Fitting a nanobody to ribosomal protein S25

The chemical problem at this site was one of mixed surfaces. Greasy isoleucines and leucines lay along the target's strands, beside lysines, acidic residues and polar backbone groups. A binder had to cover the hydrocarbon while giving any buried polar group a partner.

The target was 40S ribosomal protein S25 from Lotharella, or possibly one domain of it: MVSKKSTRKITNLNTTFSKKISNLSPMIKNDILKEIKLKKVFTSLSISCLLNIKHSIILHIIEKLMFEKHLILIQYSTKEKFYILINPDII

The starting binder was this nanobody: QVQLVETGGGLVQAGGSLRLSCAASGNDVSKAVFGWFRQAPGKQRELVAAITYNGSPYYADSVKGRFTISRDNTKGSVYLQMNSLKPEDTAVYYCAAFLYSSSGEQEYYWGRGTQVTVSS

In silico complex, binder last:
Amino acid sequence: MVSKKSTRKITNLNTTFSKKISNLSPMIKNDILKEIKLKKVFTSLSISCLLNIKHSIILHIIEKLMFEKHLILIQYSTKEKFYILINPDII
Amino acid sequence: QVQLVETGGGLVQAGGSLRLSCAASGNDVSKAVFGWFRQAPGKQRELVAAITYNGSPYYADSVKGRFTISRDNTKGSVYLQMNSLKPEDTAVYYCAAFLYSSSGEQEYYWGRGTQVTVSS
């Protein structure tokens, strides 16, 4: 069983999207991770609004963290999805 | 596979204090993230505080500075110290545990809840 399935599923449209995300500045990525470590519990919009970073970029980072099992998704209302950071020392 | 039992609720005057306890038992509880949630009548359940497995806490803005979450992994217990209580803190308080199973699925466990009533 291959544990490196964190690579993107590529379709024609996803290829363009994946190239944009894979070229993300390390500074922007590090700012996002720093804020996630600080908040521990957050929504994607809260990070996007605070850092003034496009929401789709935040969602991509969250998706990777979820795949690596660093976050747990909590949904306890019809309107709100919260993510909880399991172990801040790993990311 | 995880059981959660809350205790410590009750009636208290505004400005008073209560300490909630959550006894957690089961496999892998030391690797869980724990949370305290509350639900007032007619309102949606809300996250009050959470604590990671290495003891790092989170607090909702409405309780920051007044409530303290802690955990004791040797006893399998999670606590919520509630100081300077206000009538708007009146709710049923739930202990919750969040973890990944060995198969990689997210698992959620909830206690039965304990009533906290703050009178003015």

Residues are numbered sequentially along each chain, with no antibody numbering scheme. Every structure and binding effect came from computation, not experiment. Each mutation was made in the best binder so far, the template, and compared with it.

1. The first trial modeled tyrosine 53 to tryptophan, in CDR2, and binding appeared unaffected. Tyrosine had rested against the target's Ile86 and Asn87, hydrogen bonding to the latter. Tryptophan kept only Ile86, but new packing elsewhere, including binder Val33 against target Ile72, may have compensated.

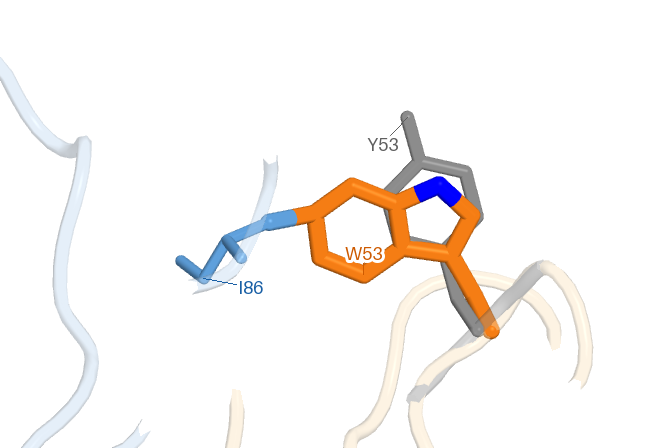
Tyrosine 53 to tryptophan beside Ile86, with the old side chain gray, the new one orange and the target blue. Throughout, dashed lines are the polar contacts of just the one model drawn; a bond that most other predictions lack is treated as absent in the text.

2. For the tyrosine 100 to proline variant, in CDR3, predicted binding was far worse. Tyrosine had lain among the target's Lys69, Leu71, Ile72 and Ile86, hydrogen bonding to the Leu71 backbone. Proline has neither that reach nor a hydroxyl, and no reliable placement emerged for the variant.

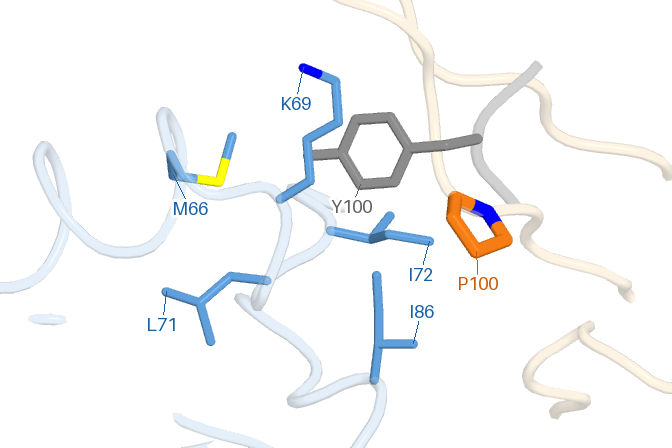
Tyrosine 100 to proline, laid onto the earlier pose near target Lys69, Leu71, Ile72 and Ile86.

3. Carrying tyrosine 108 to serine, in CDR3, the modeled complex appeared about as stable as the template's. The ring's packing on target Ile72, Leu73 and Ile74 disappeared, along with its hydrogen bond to the Leu73 backbone. Serine instead hydrogen bonded to target Ser6, including backbone to backbone, apparently an even trade.

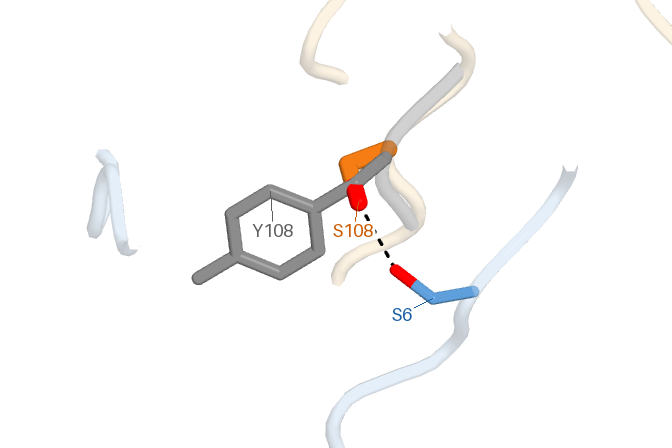
Tyrosine 108 to serine beside target Ser6.

4. With threonine 52 to valine, in CDR2, predicted affinity came out essentially flat. Threonine had only grazed the target's Leu85, Ile86 and Pro88, and the similarly sized valine grazed just Leu85. The hydroxyl seemed to matter little.

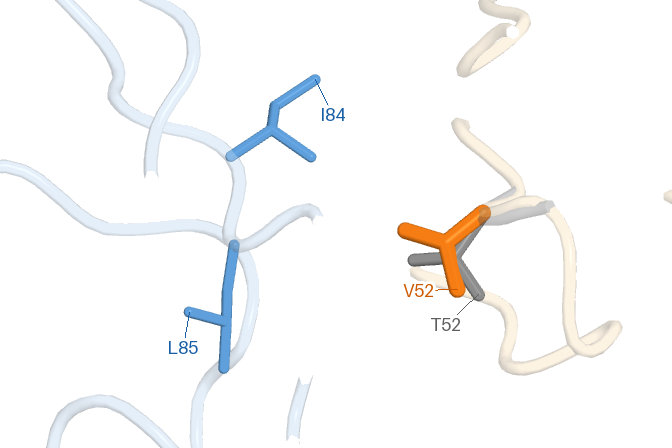
Threonine 52 to valine near target Ile84 and Leu85.

5. When threonine 52 to alanine was assessed, the variant was predicted to bind more strongly, and it became the template. Alanine brushed the same target residues as threonine, while binder Phe37 lost its packing on target Tyr76. These contacts did not explain the gain, though a smaller side chain may have fitted more comfortably.

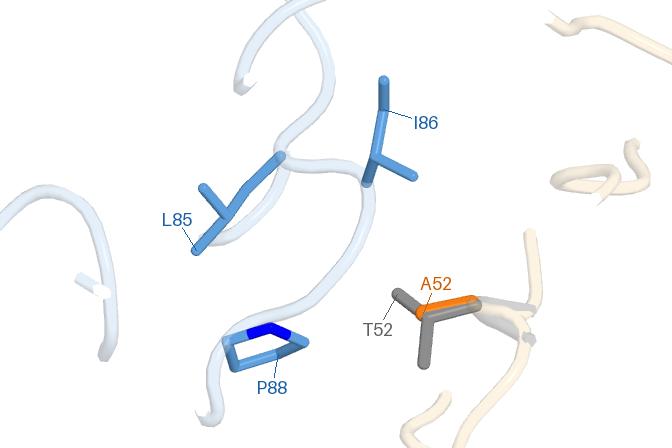
Threonine 52 to alanine near target Leu85, Ile86 and Pro88.

6. With serine 101 to glycine applied in CDR3, predicted binding was maintained. Neither residue touched the target consistently, which probably left little to gain or lose. Serine stayed.

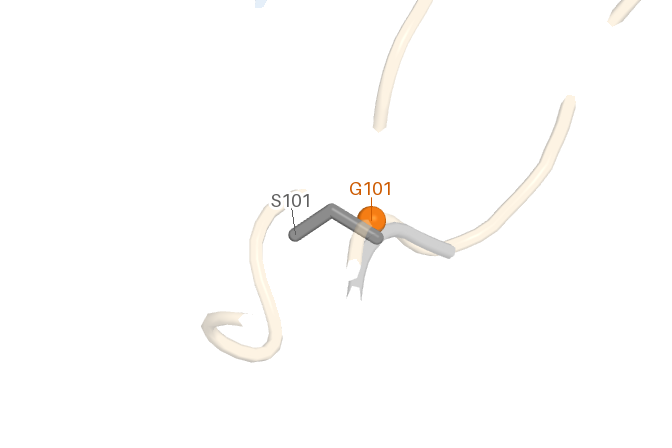
Serine 101 to glycine, with no target residue close enough to draw.

7. Next came tyrosine 53 to arginine, which appeared to enhance binding in the model and was carried forward. Arginine kept the packing on target Ile86 and Asn87, but exchanged the hydrogen bond to Asn87 for one between its own backbone and that of Ile86. No salt bridge appeared. Its flexible chain may have let the backbones meet as neither tyrosine nor tryptophan had.

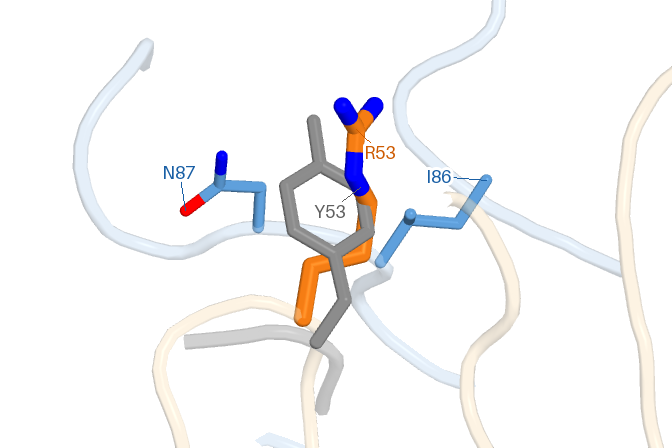
Tyrosine 53 to arginine beside target Ile86 and Asn87.

8. For glycine 104 to histidine, in CDR3, the interface was predicted to bind worse. Glycine had skimmed the target's Ile10 and Lys69, whereas histidine paired backbones with Ile10 and leaned on Phe67. However, binder Tyr100 lost its packing on target Leu71, so the added bulk may have disturbed a more valuable contact.

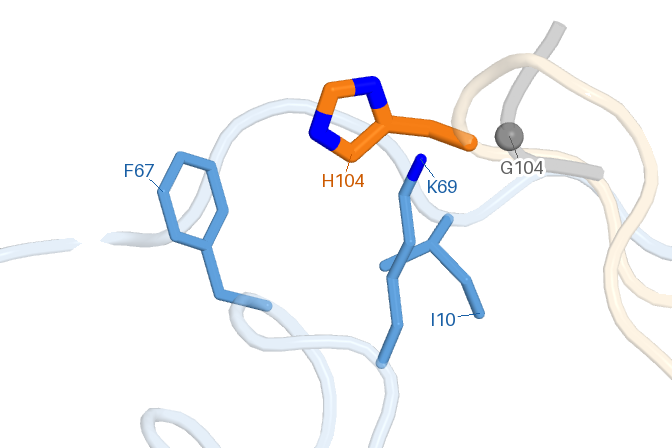
Glycine 104 to histidine near target Ile10, Phe67 and Lys69.

9. Carrying tyrosine 100 to asparagine, the computed complex appeared less stable than the template's. Asparagine still touched target Lys69 and hydrogen bonded to its backbone, but no longer reached Leu71, Ile72 or Ile86. New backbone hydrogen bonds from binder Ser101 and Gly104 apparently could not replace that hydrophobic cover.

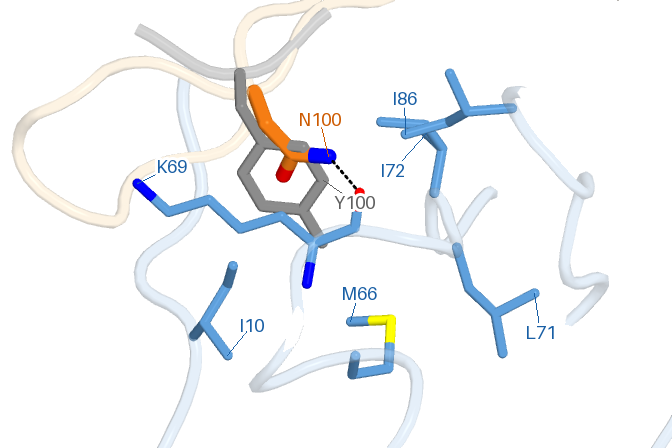
Tyrosine 100 to asparagine near target Lys69, Leu71, Ile72 and Ile86.

10. With tyrosine 108 to glycine, predicted affinity went up, and this variant became the template. By now the tyrosine had been touching the target's Ser6, Thr7, Arg8, Ile72 and Leu73, and glycine retained only the backbone pairing with Ser6. In the framework, binder Gln44 gained contact with target Tyr76 and a hydrogen bond to Glu80, while binder Arg45 made a backbone hydrogen bond with Tyr76. Removing the ring perhaps let the binder settle differently, although serine had brought no gain in an earlier template.

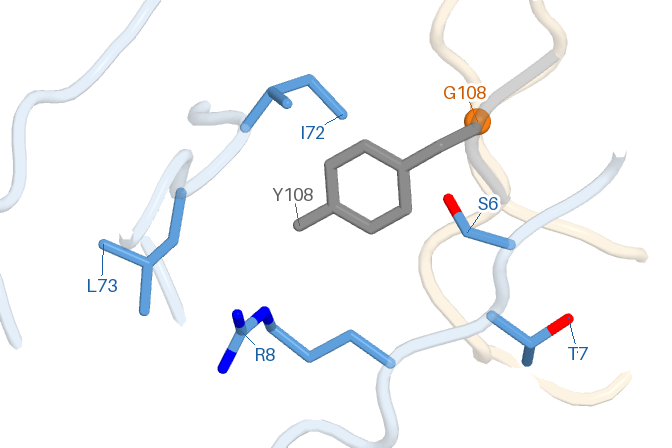
Tyrosine 108 to glycine near target Ser6, Thr7, Arg8, Ile72 and Leu73.

11. On assessing asparagine 54 to aspartate, in CDR2, the prediction was much weaker binding. Asparagine had packed against target Pro88 and Asp89 and hydrogen bonded to Asp89. Aspartate, unable to donate that bond and presumably repelled by the other acid, formed a salt bridge with target Lys40 instead. Binder Gln44 also lost its new contacts.

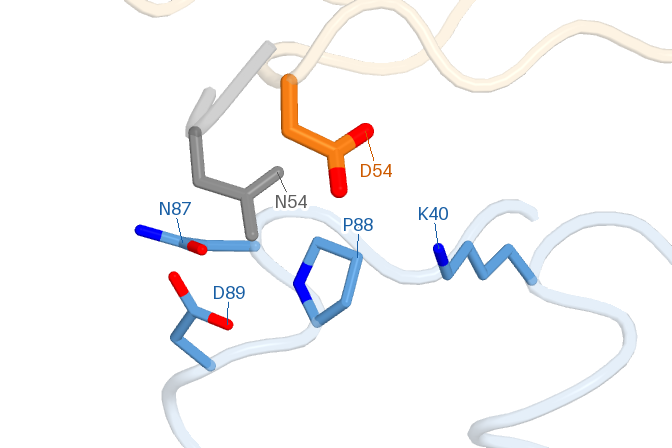
Asparagine 54 to aspartate near target Lys40, Pro88 and Asp89.

12. With tyrosine 100 to serine applied, predicted binding was sharply reduced, and the variant could not be placed with confidence. Tyrosine's contacts by then also included target Ile10. Serine offered a hydroxyl, but presumably on too short an arm to reach the Leu71 backbone or cover the isoleucines.

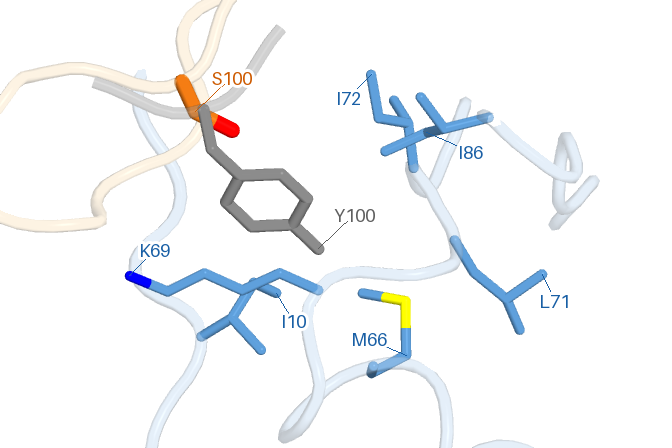
Tyrosine 100 to serine near target Ile10, Lys69, Leu71, Ile72 and Ile86.

13. Modeled here was glutamate 107 to tyrosine, in CDR3, and it appeared to impair binding. Both side chains lay against target Lys5, but only glutamate formed a salt bridge with it. The missing charge was the likely cost.

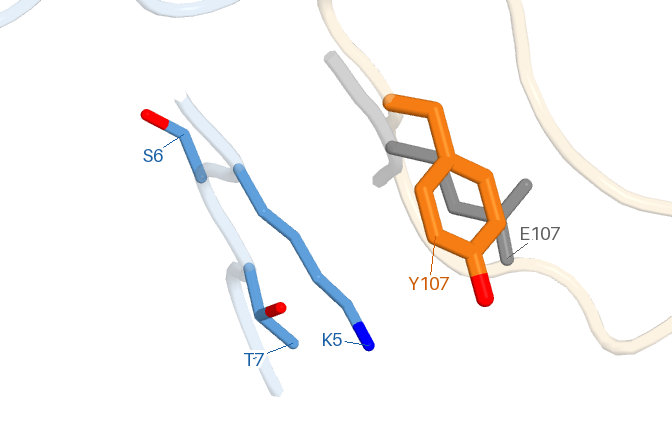
Glutamate 107 to tyrosine beside target Lys5, Ser6 and Thr7.

14. The tyrosine 109 to phenylalanine variant, also in CDR3, was predicted to bind about as well as the template. Either ring rested on target Lys5, suggesting that the hydroxyl was dispensable. Tyrosine was retained.

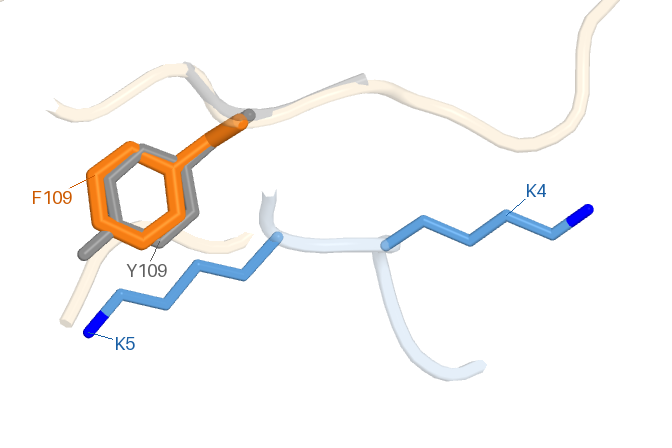
Tyrosine 109 to phenylalanine beside target Lys4 and Lys5.

15. Carrying tyrosine 58 to arginine, in CDR2, the modeled complex appeared less stable. Tyrosine had packed on target Val41. Arginine kept that contact, reached Lys39 and Lys40, and hydrogen bonded to the Lys39 backbone. It also brought positive charge close to Lys39, and repulsion probably outweighed the additions.

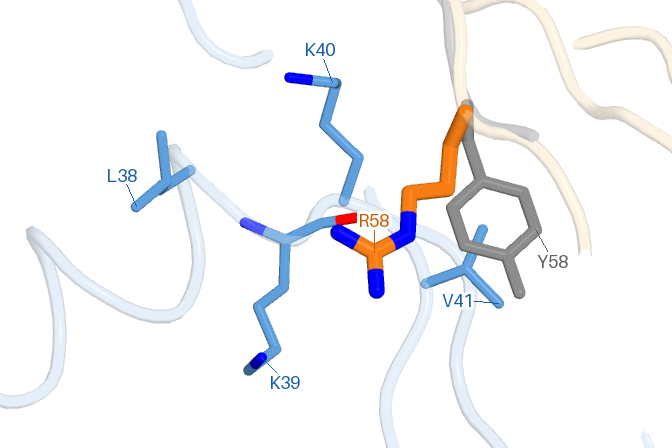
Tyrosine 58 to arginine near target Lys39, Lys40 and Val41.

16. With alanine 52 to tyrosine, predicted affinity fell steeply. Alanine had been resting on target Pro88 alone, and the ring added Lys40, Ile84 and Ile86. Yet binder Val33 lost target Ile84, and binder Gln44 lost target Tyr76 and Glu80. The bulk seemed to lever other parts of the interface apart.

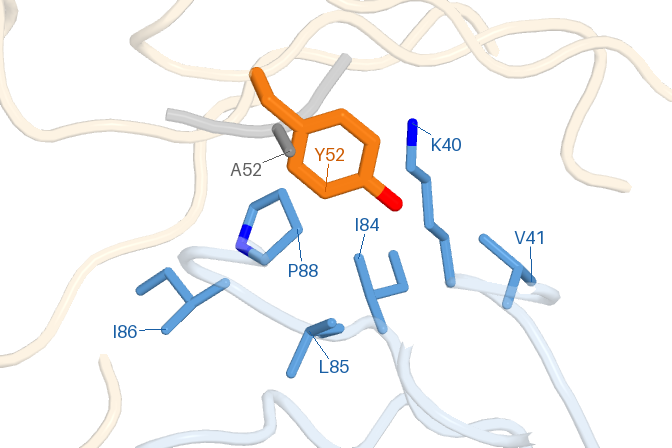
Alanine 52 to tyrosine among target Lys40, Ile84, Ile86 and Pro88.

17. Assessed with tyrosine 100 to aspartate, the binder was predicted to hold far less strongly, and no dependable pose emerged. Although target Lys69 lay nearby, a short, charged side chain was presumably ill suited to the leucine and isoleucines that tyrosine had covered.

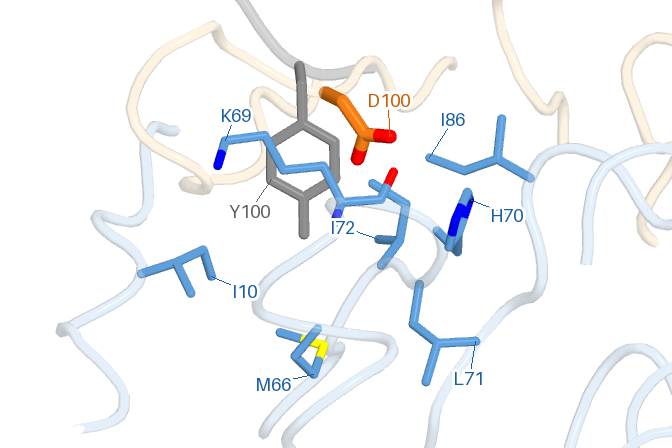
Tyrosine 100 to aspartate, laid onto the earlier pose near target Ile10, Lys69, Leu71, Ile72 and Ile86.

The best design overall combined threonine 52 to alanine, tyrosine 53 to arginine and tyrosine 108 to glycine. Its interface was modeled with confidence, and it was predicted to bind far better than the starting nanobody.

Its sequence was: QVQLVETGGGLVQAGGSLRLSCAASGNDVSKAVFGWFRQAPGKQRELVAAIARNGSPYYADSVKGRFTISRDNTKGSVYLQMNSLKPEDTAVYYCAAFLYSSSGEQEGYWGRGTQVTVSS

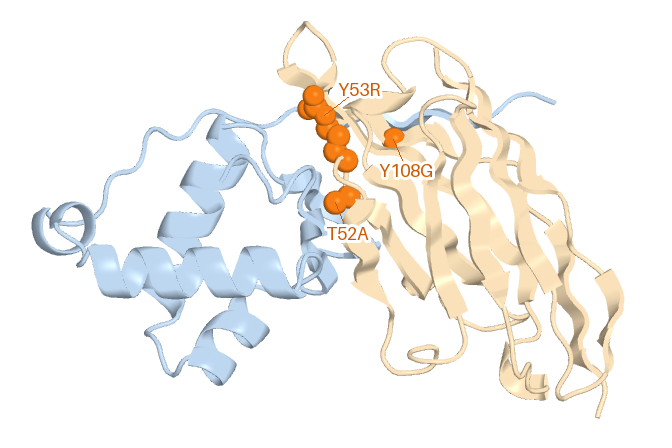
The whole final complex, with the target pale blue, the binder pale orange and the mutated side chains as orange spheres.

The predictions favored, above all, tyrosine at binder position 100, covering the target's hydrophobic patch and hydrogen bonding to the Leu71 backbone. Binder Val33 and Phe98 extended that cover over target Ile84 and its neighbors, though neither was varied. Small residues were preferred at binder positions 52, 104 and 108, with Gly108 joining a run of backbone bonds along the target's N-terminal strand. The favored binder also had arginine at 53 against target Ile86, a neutral hydrogen bond donor at 54 facing Asp89, an acid at 107 facing Lys5, and aromatic rings at 58 and 109. The changes to avoid in the binder were shortening residue 100, adding bulk at 52 or 104, removing the charge at 107, and putting like charges together at 54 or 58, even where a mutation brought new contacts.